Biochemist: What is the target?

Structural biologist: It is the autoproteolytic subunit of the error-prone translesion DNA polymerase V from Flavobacterium, or possibly one domain of it. The site combines strands and loops, with hydrophobic side chains alongside charged ones.

Biochemist: The target sequence is: MDIPFFPDGVSAGFPSPADDYCEQTISLDTEVFGNAPFTKFCVRVTGTSMKDAGIDHGDIVVVDKGIEPADHDIAVCVLNGEFTLKRLKVEKDSLWLLPENNQFKPIPIPKDADFEVWGIVTHTLKYHRKRK

The starting nanobody is: QVQLVESGGGLVQAGGSLRLSCAASGFTIEDKRSAWYRQAPGKEREWVAAINSRLGITRYADSVKGRFTISRDNAKNTVYLQMNSLKPEDTAVYYCNVKDFLGPGEVYDYWGQGTQVTVSA

Folding the sequences together gives this model.
């Protein structure tokens, strides 16, 4: 669904001719899901451990299972059957799940743990008004 | 039919080497956790090695670190365990395990039948 798009932004600041405003559109389906929607999932966030990455309780994250995981990615992971949202830290002999909130501690992944990266977070949908 | 089949076990003298293979059929292993476990007679099954994600990171029990190497070949849909500098305490049935985490509370857990490794003094 194509929606009007103003690429110059609100703070870019002075009026353009009206025709410039009307000629551009954006599709959020295309921007978010692109050509590969079958690897993408939406997950509701619970908790506050990723607050400093701009992800709050009640947000929705878009998760892509088609992306090869890397160090520093924000990921939905499974650790011993429990799903969690954290930043990956890949070191030579250790693997960590990092919160983005200094009130939470990094989680070392035990060598014998059932661990998997379920998918990589690409987008966050943030609600600035409470749902009715 | 979903199946894991181990092979490559046998009798070897201490200091020797064996390479175990685990061939998967009916599913692909590329994006799943693959691991080796072992069970000696009268003991509980213990974890030996794992590839812990699509990250390709390998992890080893302390008792085998530096001697064993886990790997996988996605094109052959096969997981391997290269066992070097074998010791009598490595004698066990070795099991291949693959886990597929489909969602919360939905885990498919695949096990092979096991292959015997015997290390003589």

How should I read the results?

Structural biologist: All the structures and binding effects here are computed, and none is measured. Numbering runs sequentially along each chain, without an antibody scheme. Each variant is built on the best design so far, the template, and compared with it.

Biochemist: What happens with K32Y in CDR1, S53F in CDR2 and F101V in CDR3?

Structural biologist: This variant is predicted to impair binding. In the template, F101 lies against target V78, D114 and E116, and its backbone hydrogen-bonds to W118. Binder S53 rests on target E116, which K32 only grazes. Valine may cover too little surface, or the new rings may crowd E116, but the variant has no reliable pose to tell us.

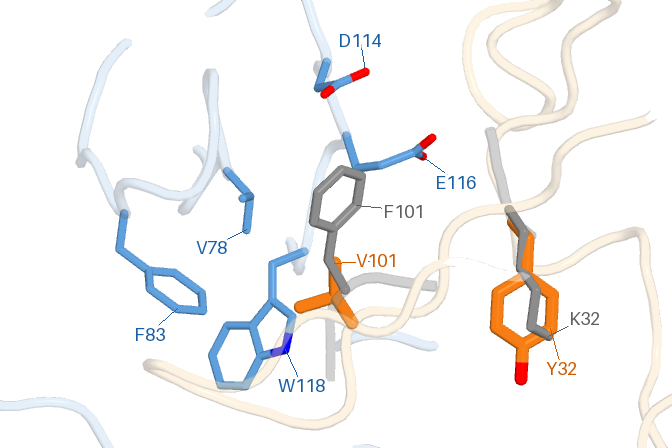
F101V and K32Y are shown near target V78, D114, E116 and W118, with old side chains gray, new ones orange and target residues blue. Each close-up shows one of several predicted models, with close polar atoms joined by dashes; the description keeps to bonds found in a majority of the models.

Biochemist: And S53Y with R54Q and G103M?

Structural biologist: Binding is predicted to be impaired, and the nanobody cannot be placed with confidence. Its R54 normally packs against target P69 and hydrogen-bonds to the backbone of target K65. Glutamine is shorter and uncharged, so it may not reach. Bulk at binder 53 or 103 could also contribute.

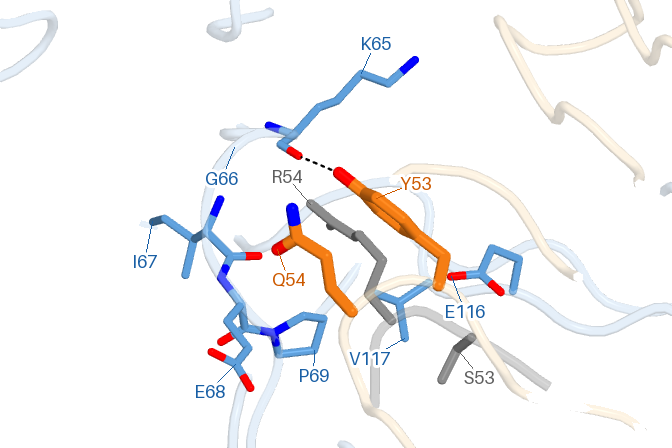
R54Q and S53Y appear with target K65, P69 and E116.

Biochemist: What about R33I and L102I?

Structural biologist: The pair is predicted to impair binding. Binder R33 forms a salt bridge with target D114 and a hydrogen bond to the backbone of A113, and an isoleucine side chain can make neither. Since L102 only brushes target W118, I suspect the arginine, though no dependable pose emerges.

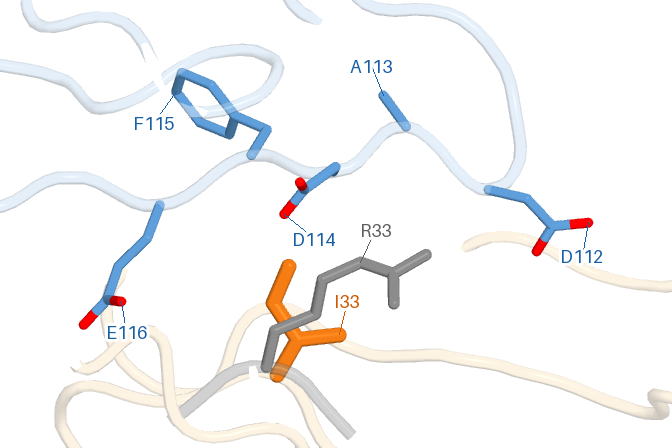
R33I is drawn beside target A113 and D114.

Biochemist: How do F101W and G103S fare?

Structural biologist: They are predicted to improve binding, and this variant becomes the template. W101 keeps the phenylalanine's contacts and also reaches target F83, while binder P104 now packs against target W118. S103, like the glycine, hardly touches either aromatic residue. The larger ring plausibly covers this hydrophobic patch better, although serine may help shape the loop.

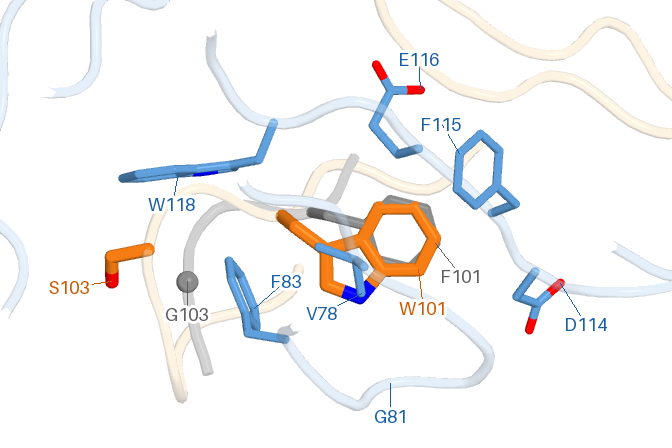
F101W and G103S are shown with target V78, F83, E116 and W118.

Biochemist: What do R33H and R59V do?

Structural biologist: They are predicted to impair binding severely, leaving no convincing pose. Histidine is shorter than arginine and mostly neutral, a poor substitute opposite target D114. In CDR2, R59 lies along target K111, which a short valine may fail to reach.

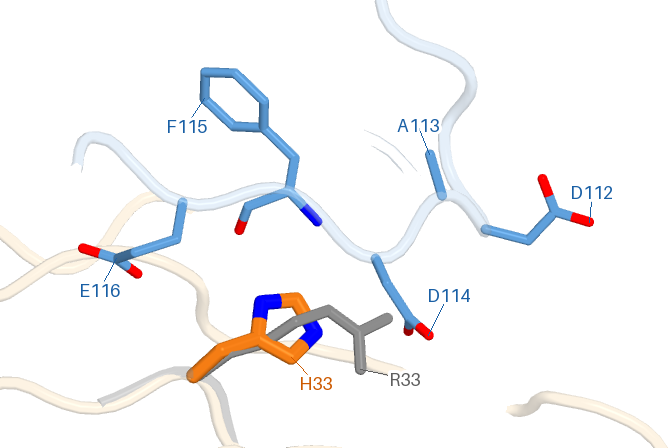
R33H is shown near target A113 and D114, with the variant laid onto the earlier design's pose.

Biochemist: Suppose CDR2 takes L55F and I57F.

Structural biologist: That is predicted to impair binding. Binder L55 sits against target P69, L95 and V117, and F55 keeps P69 and V117 but loses L95. F57 packs on target S94 and L95, whereas I57 merely grazed V90. Binder S53 gains a backbone hydrogen bond to target E116, but R54 loses one it makes in this template to the backbone of target I67. The rings seem to shift the loop into a poorer fit.

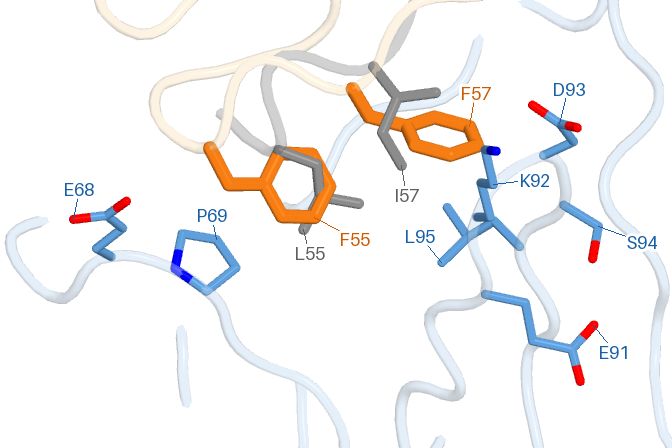
L55F and I57F appear with target P69, S94 and L95.

Biochemist: What about R33S, L55I and S103A together?

Structural biologist: The prediction is that they impair binding greatly, and the pose is uncertain. Serine is too short and lacks the charge to replace R33 at target D114. Isoleucine branches closer to the backbone than leucine, which may disturb the fit at binder 55, and alanine removes the hydroxyl at 103.

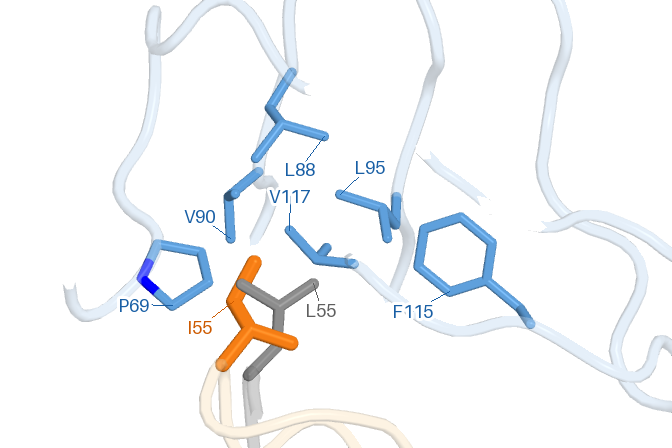
L55I is drawn with target P69, L95 and V117.

Biochemist: And R54M with R59N?

Structural biologist: Here too, binding is predicted to be strongly impaired, with no trustworthy placement. Methionine has much of arginine's length but cannot donate the hydrogen bonds that R54 makes to the backbone of target K65 and I67. Asparagine at binder 59 also offers less surface to target K111.

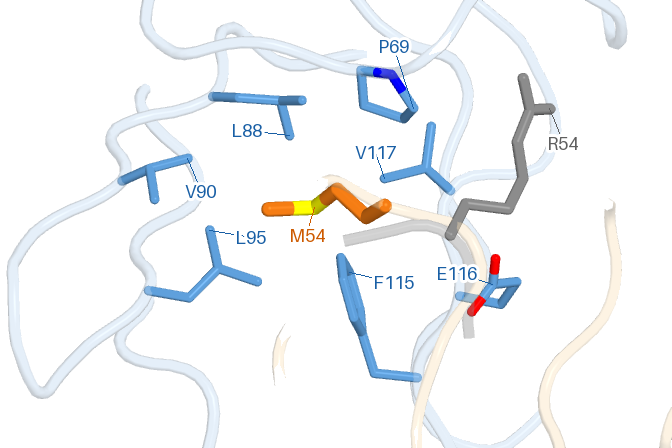
R54M is shown with target P69, E116 and V117.

Biochemist: What comes of R33L, N52Y and S103F?

Structural biologist: This set is predicted to impair binding heavily. Leucine cannot form the salt bridge to target D114. Binder N52 makes only a glancing contact with target F115, as S103 does with F83 and W118, but that need not mean there is room for rings. Without a credible pose, crowding remains a guess.

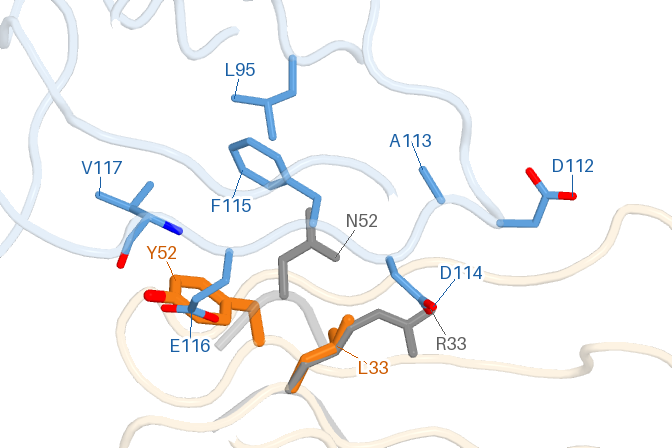
R33L and N52Y appear near target D114 and F115, with the variant laid onto the earlier design's pose.

Biochemist: How about R33H with W101D?

Structural biologist: Together they are predicted to impair binding sharply, and no firm pose results. Besides losing R33, the binder gives up the ring that covers target V78 and F83. An aspartate there would sit near target D114 and E116, so charge repulsion is a plausible added cost.

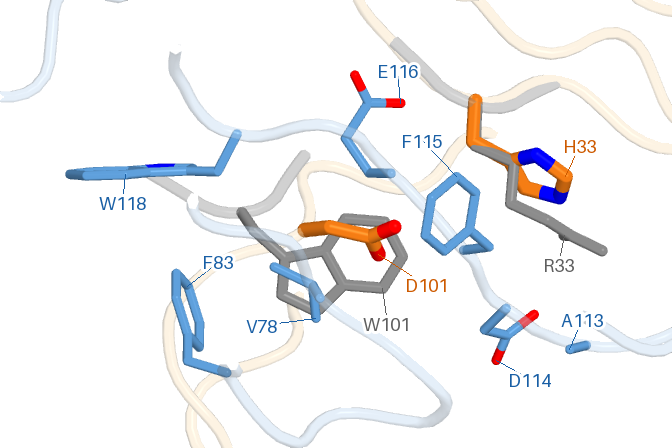
W101D and R33H are shown with target V78, F83, D114 and E116, with the variant laid onto the earlier design's pose.

Biochemist: What of R33Q and L102G?

Structural biologist: They are predicted to impair binding by a wide margin. Glutamine can donate hydrogen bonds but has no charge to offer target D114. In this template, the backbone of binder L102 bonds to target W118, and glycine might loosen that stretch of loop. The pose is too doubtful to check either idea.

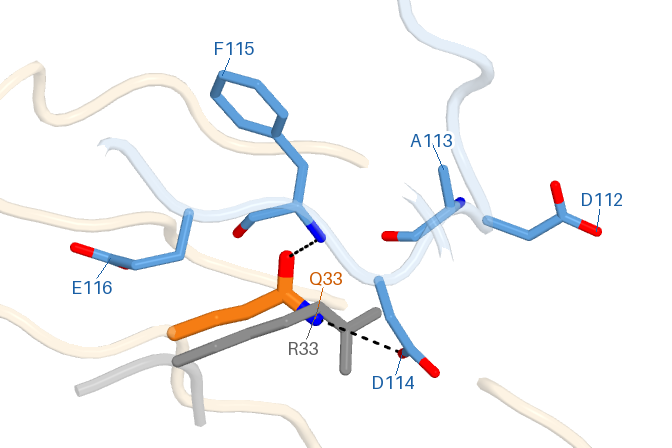
R33Q is drawn next to target A113 and D114.

Biochemist: And R33K with P104L?

Structural biologist: Binding is predicted to be badly impaired, again without a reliable pose. Lysine keeps the charge but lacks arginine's broad guanidinium group, which may be needed to engage target A113 and D114 together. However, the variant also loses the rigid proline that rests on target F83 and W118, so lysine is not judged alone.

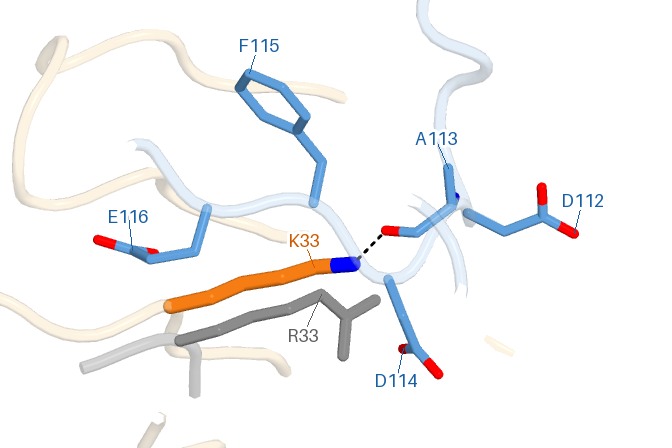
R33K appears alongside target A113 and D114.

Biochemist: What happens with L55I and P104A?

Structural biologist: These replacements are predicted to impair binding. Binder I55 retains target L95 but loses P69 and V117, while A104 leaves target W118 and scarcely reaches F83. Hydrophobic packing thins in both loops. Since a pose survives here, L55I alone probably does not explain its disappearance in the variant with R33S and S103A.

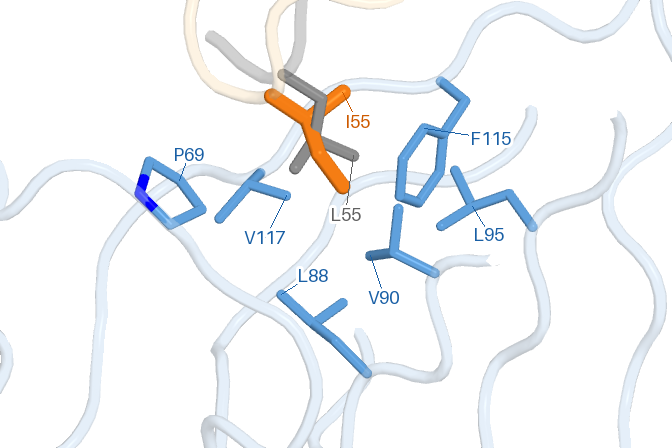
L55I is shown among target P69, V90, L95 and V117.

Biochemist: And L55F with R59Y?

Structural biologist: A large effect is predicted: they impair binding, and the nanobody has no settled placement. F55 still allowed a pose when paired with F57, so suspicion falls on R59Y. Tyrosine may fit poorly where the flexible arginine lies along target K111.

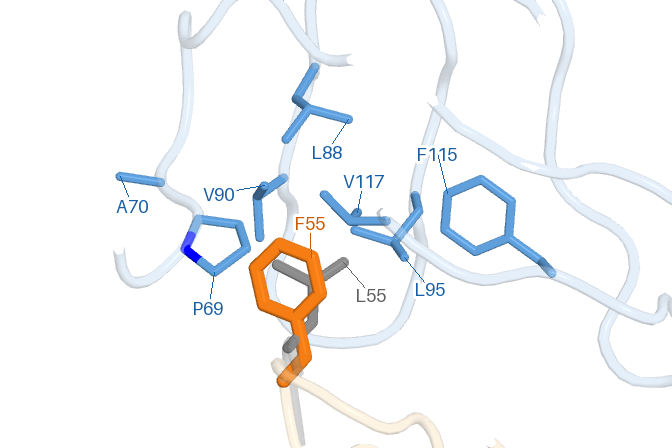
L55F is drawn with target P69, L95 and V117.

Biochemist: What about I57E and K99R?

Structural biologist: This combination is predicted to impair binding markedly. Binder K99, in CDR3, shares target D114 with R33 through its own salt bridge, and a bulkier arginine might crowd that arrangement. Glutamate at binder 57 would put a charge near the hydrophobic target V90. No confident structure is available to separate these possibilities.

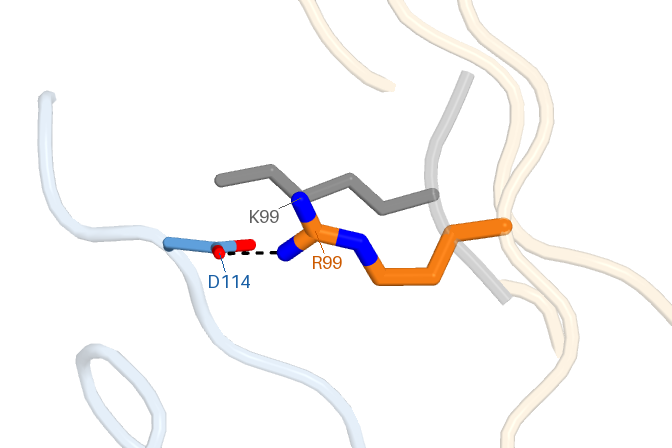
K99R is shown with target D114.

Biochemist: How do N52I and I57L turn out?

Structural biologist: They are predicted to improve binding, so both join the template. Binder I52 packs against target F115 and E116, where asparagine only skimmed F115, while L57 stays at the fringe of V90. Binder Y37 gains a hydrogen bond to target D114 and S53 a backbone bond to E116, though P104 slips off W118. A compact hydrophobic side chain at 52 is the likelier source of the gain.

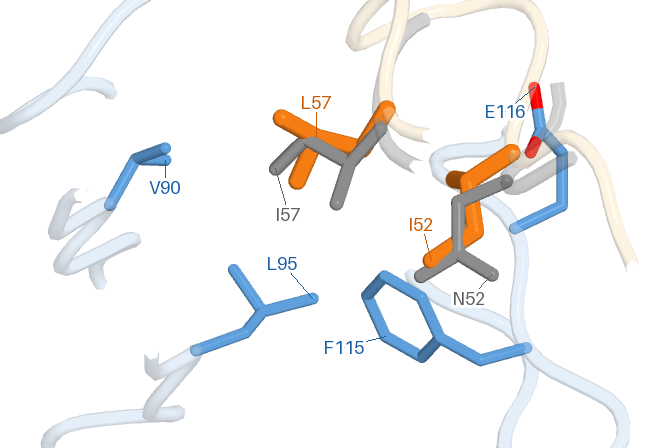
N52I and I57L appear with target V90, F115 and E116.

Biochemist: What if W101F and S103G restore the starting residues there?

Structural biologist: Reverting them is predicted to impair binding. F101 keeps target V78, E116 and the backbone bond to W118, but loses F83 and D114. Binder 103 remains marginal either way. This supports the value of the larger ring, although the two positions again change together.

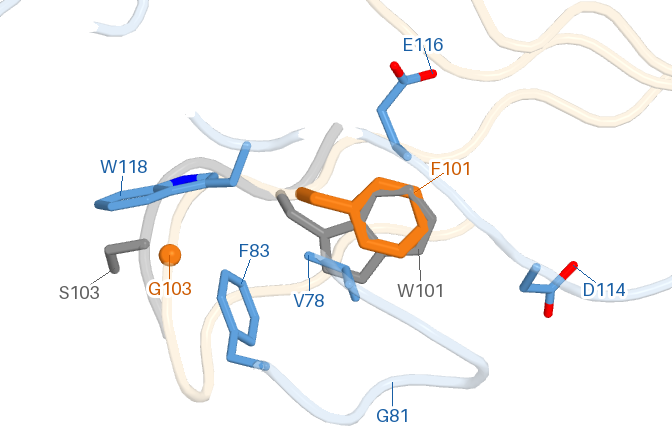
W101F and S103G are shown with target V78, F83, D114 and W118.

Biochemist: And L102P, E106S and Y108I in CDR3?

Structural biologist: The three are predicted to improve binding and are carried forward. P102 gives up leucine's backbone bond to target W118 and only brushes W118 and target K65, while binder P104 regains its packing on W118. Binder 106 and 108 make no lasting contact before or after, so contacts explain little. Proline may stiffen the loop, and removing E106 may ease repulsion from an acidic site.

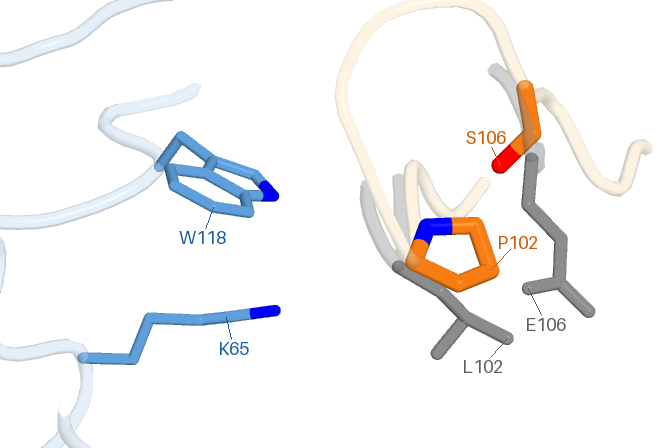
L102P and E106S are drawn with target K65 and W118.

Biochemist: Which design is best overall?

Structural biologist: That last variant, which carries N52I, I57L, F101W, L102P, G103S, E106S and Y108I. It is predicted to bind far better than the start, with a moderately confident interface.

Its sequence is: QVQLVESGGGLVQAGGSLRLSCAASGFTIEDKRSAWYRQAPGKEREWVAAIISRLGLTRYADSVKGRFTISRDNAKNTVYLQMNSLKPEDTAVYYCNVKDWPSPGSVIDYWGQGTQVTVSA

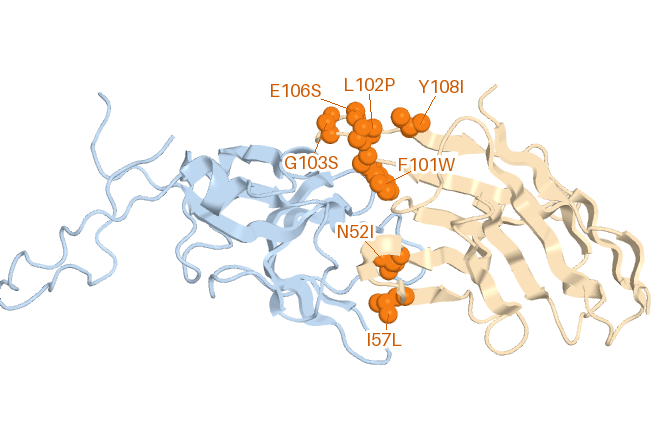
The whole final complex has the target in pale blue, the binder in pale orange and the side chains that differ from the start as orange spheres.

Biochemist: So what does this target want from a binder?

Structural biologist: The predictions favor positive charge at target D114, supplied by binder R33 and K99, and an arginine at 54 to hydrogen-bond to the target backbone. Around those they favor well-fitted hydrophobic side chains: tryptophan at 101 over target V78 and F83, proline at 104 against F83 and W118, isoleucine at 52 on F115, and leucine at 55 among P69, V90, L95 and V117. Binder S53 and W101 add backbone bonds to target E116 and W118, while binder W47, R59 and D62 engage target K111.

The predictions disfavor replacing R33, R54, R59 or K99, putting rings at 52, 53, 55 or 57, and shrinking 101 or making it acidic. Every replacement comes with others, so these preferences are inferences, and the case for keeping R33 rests on the widest range of variants.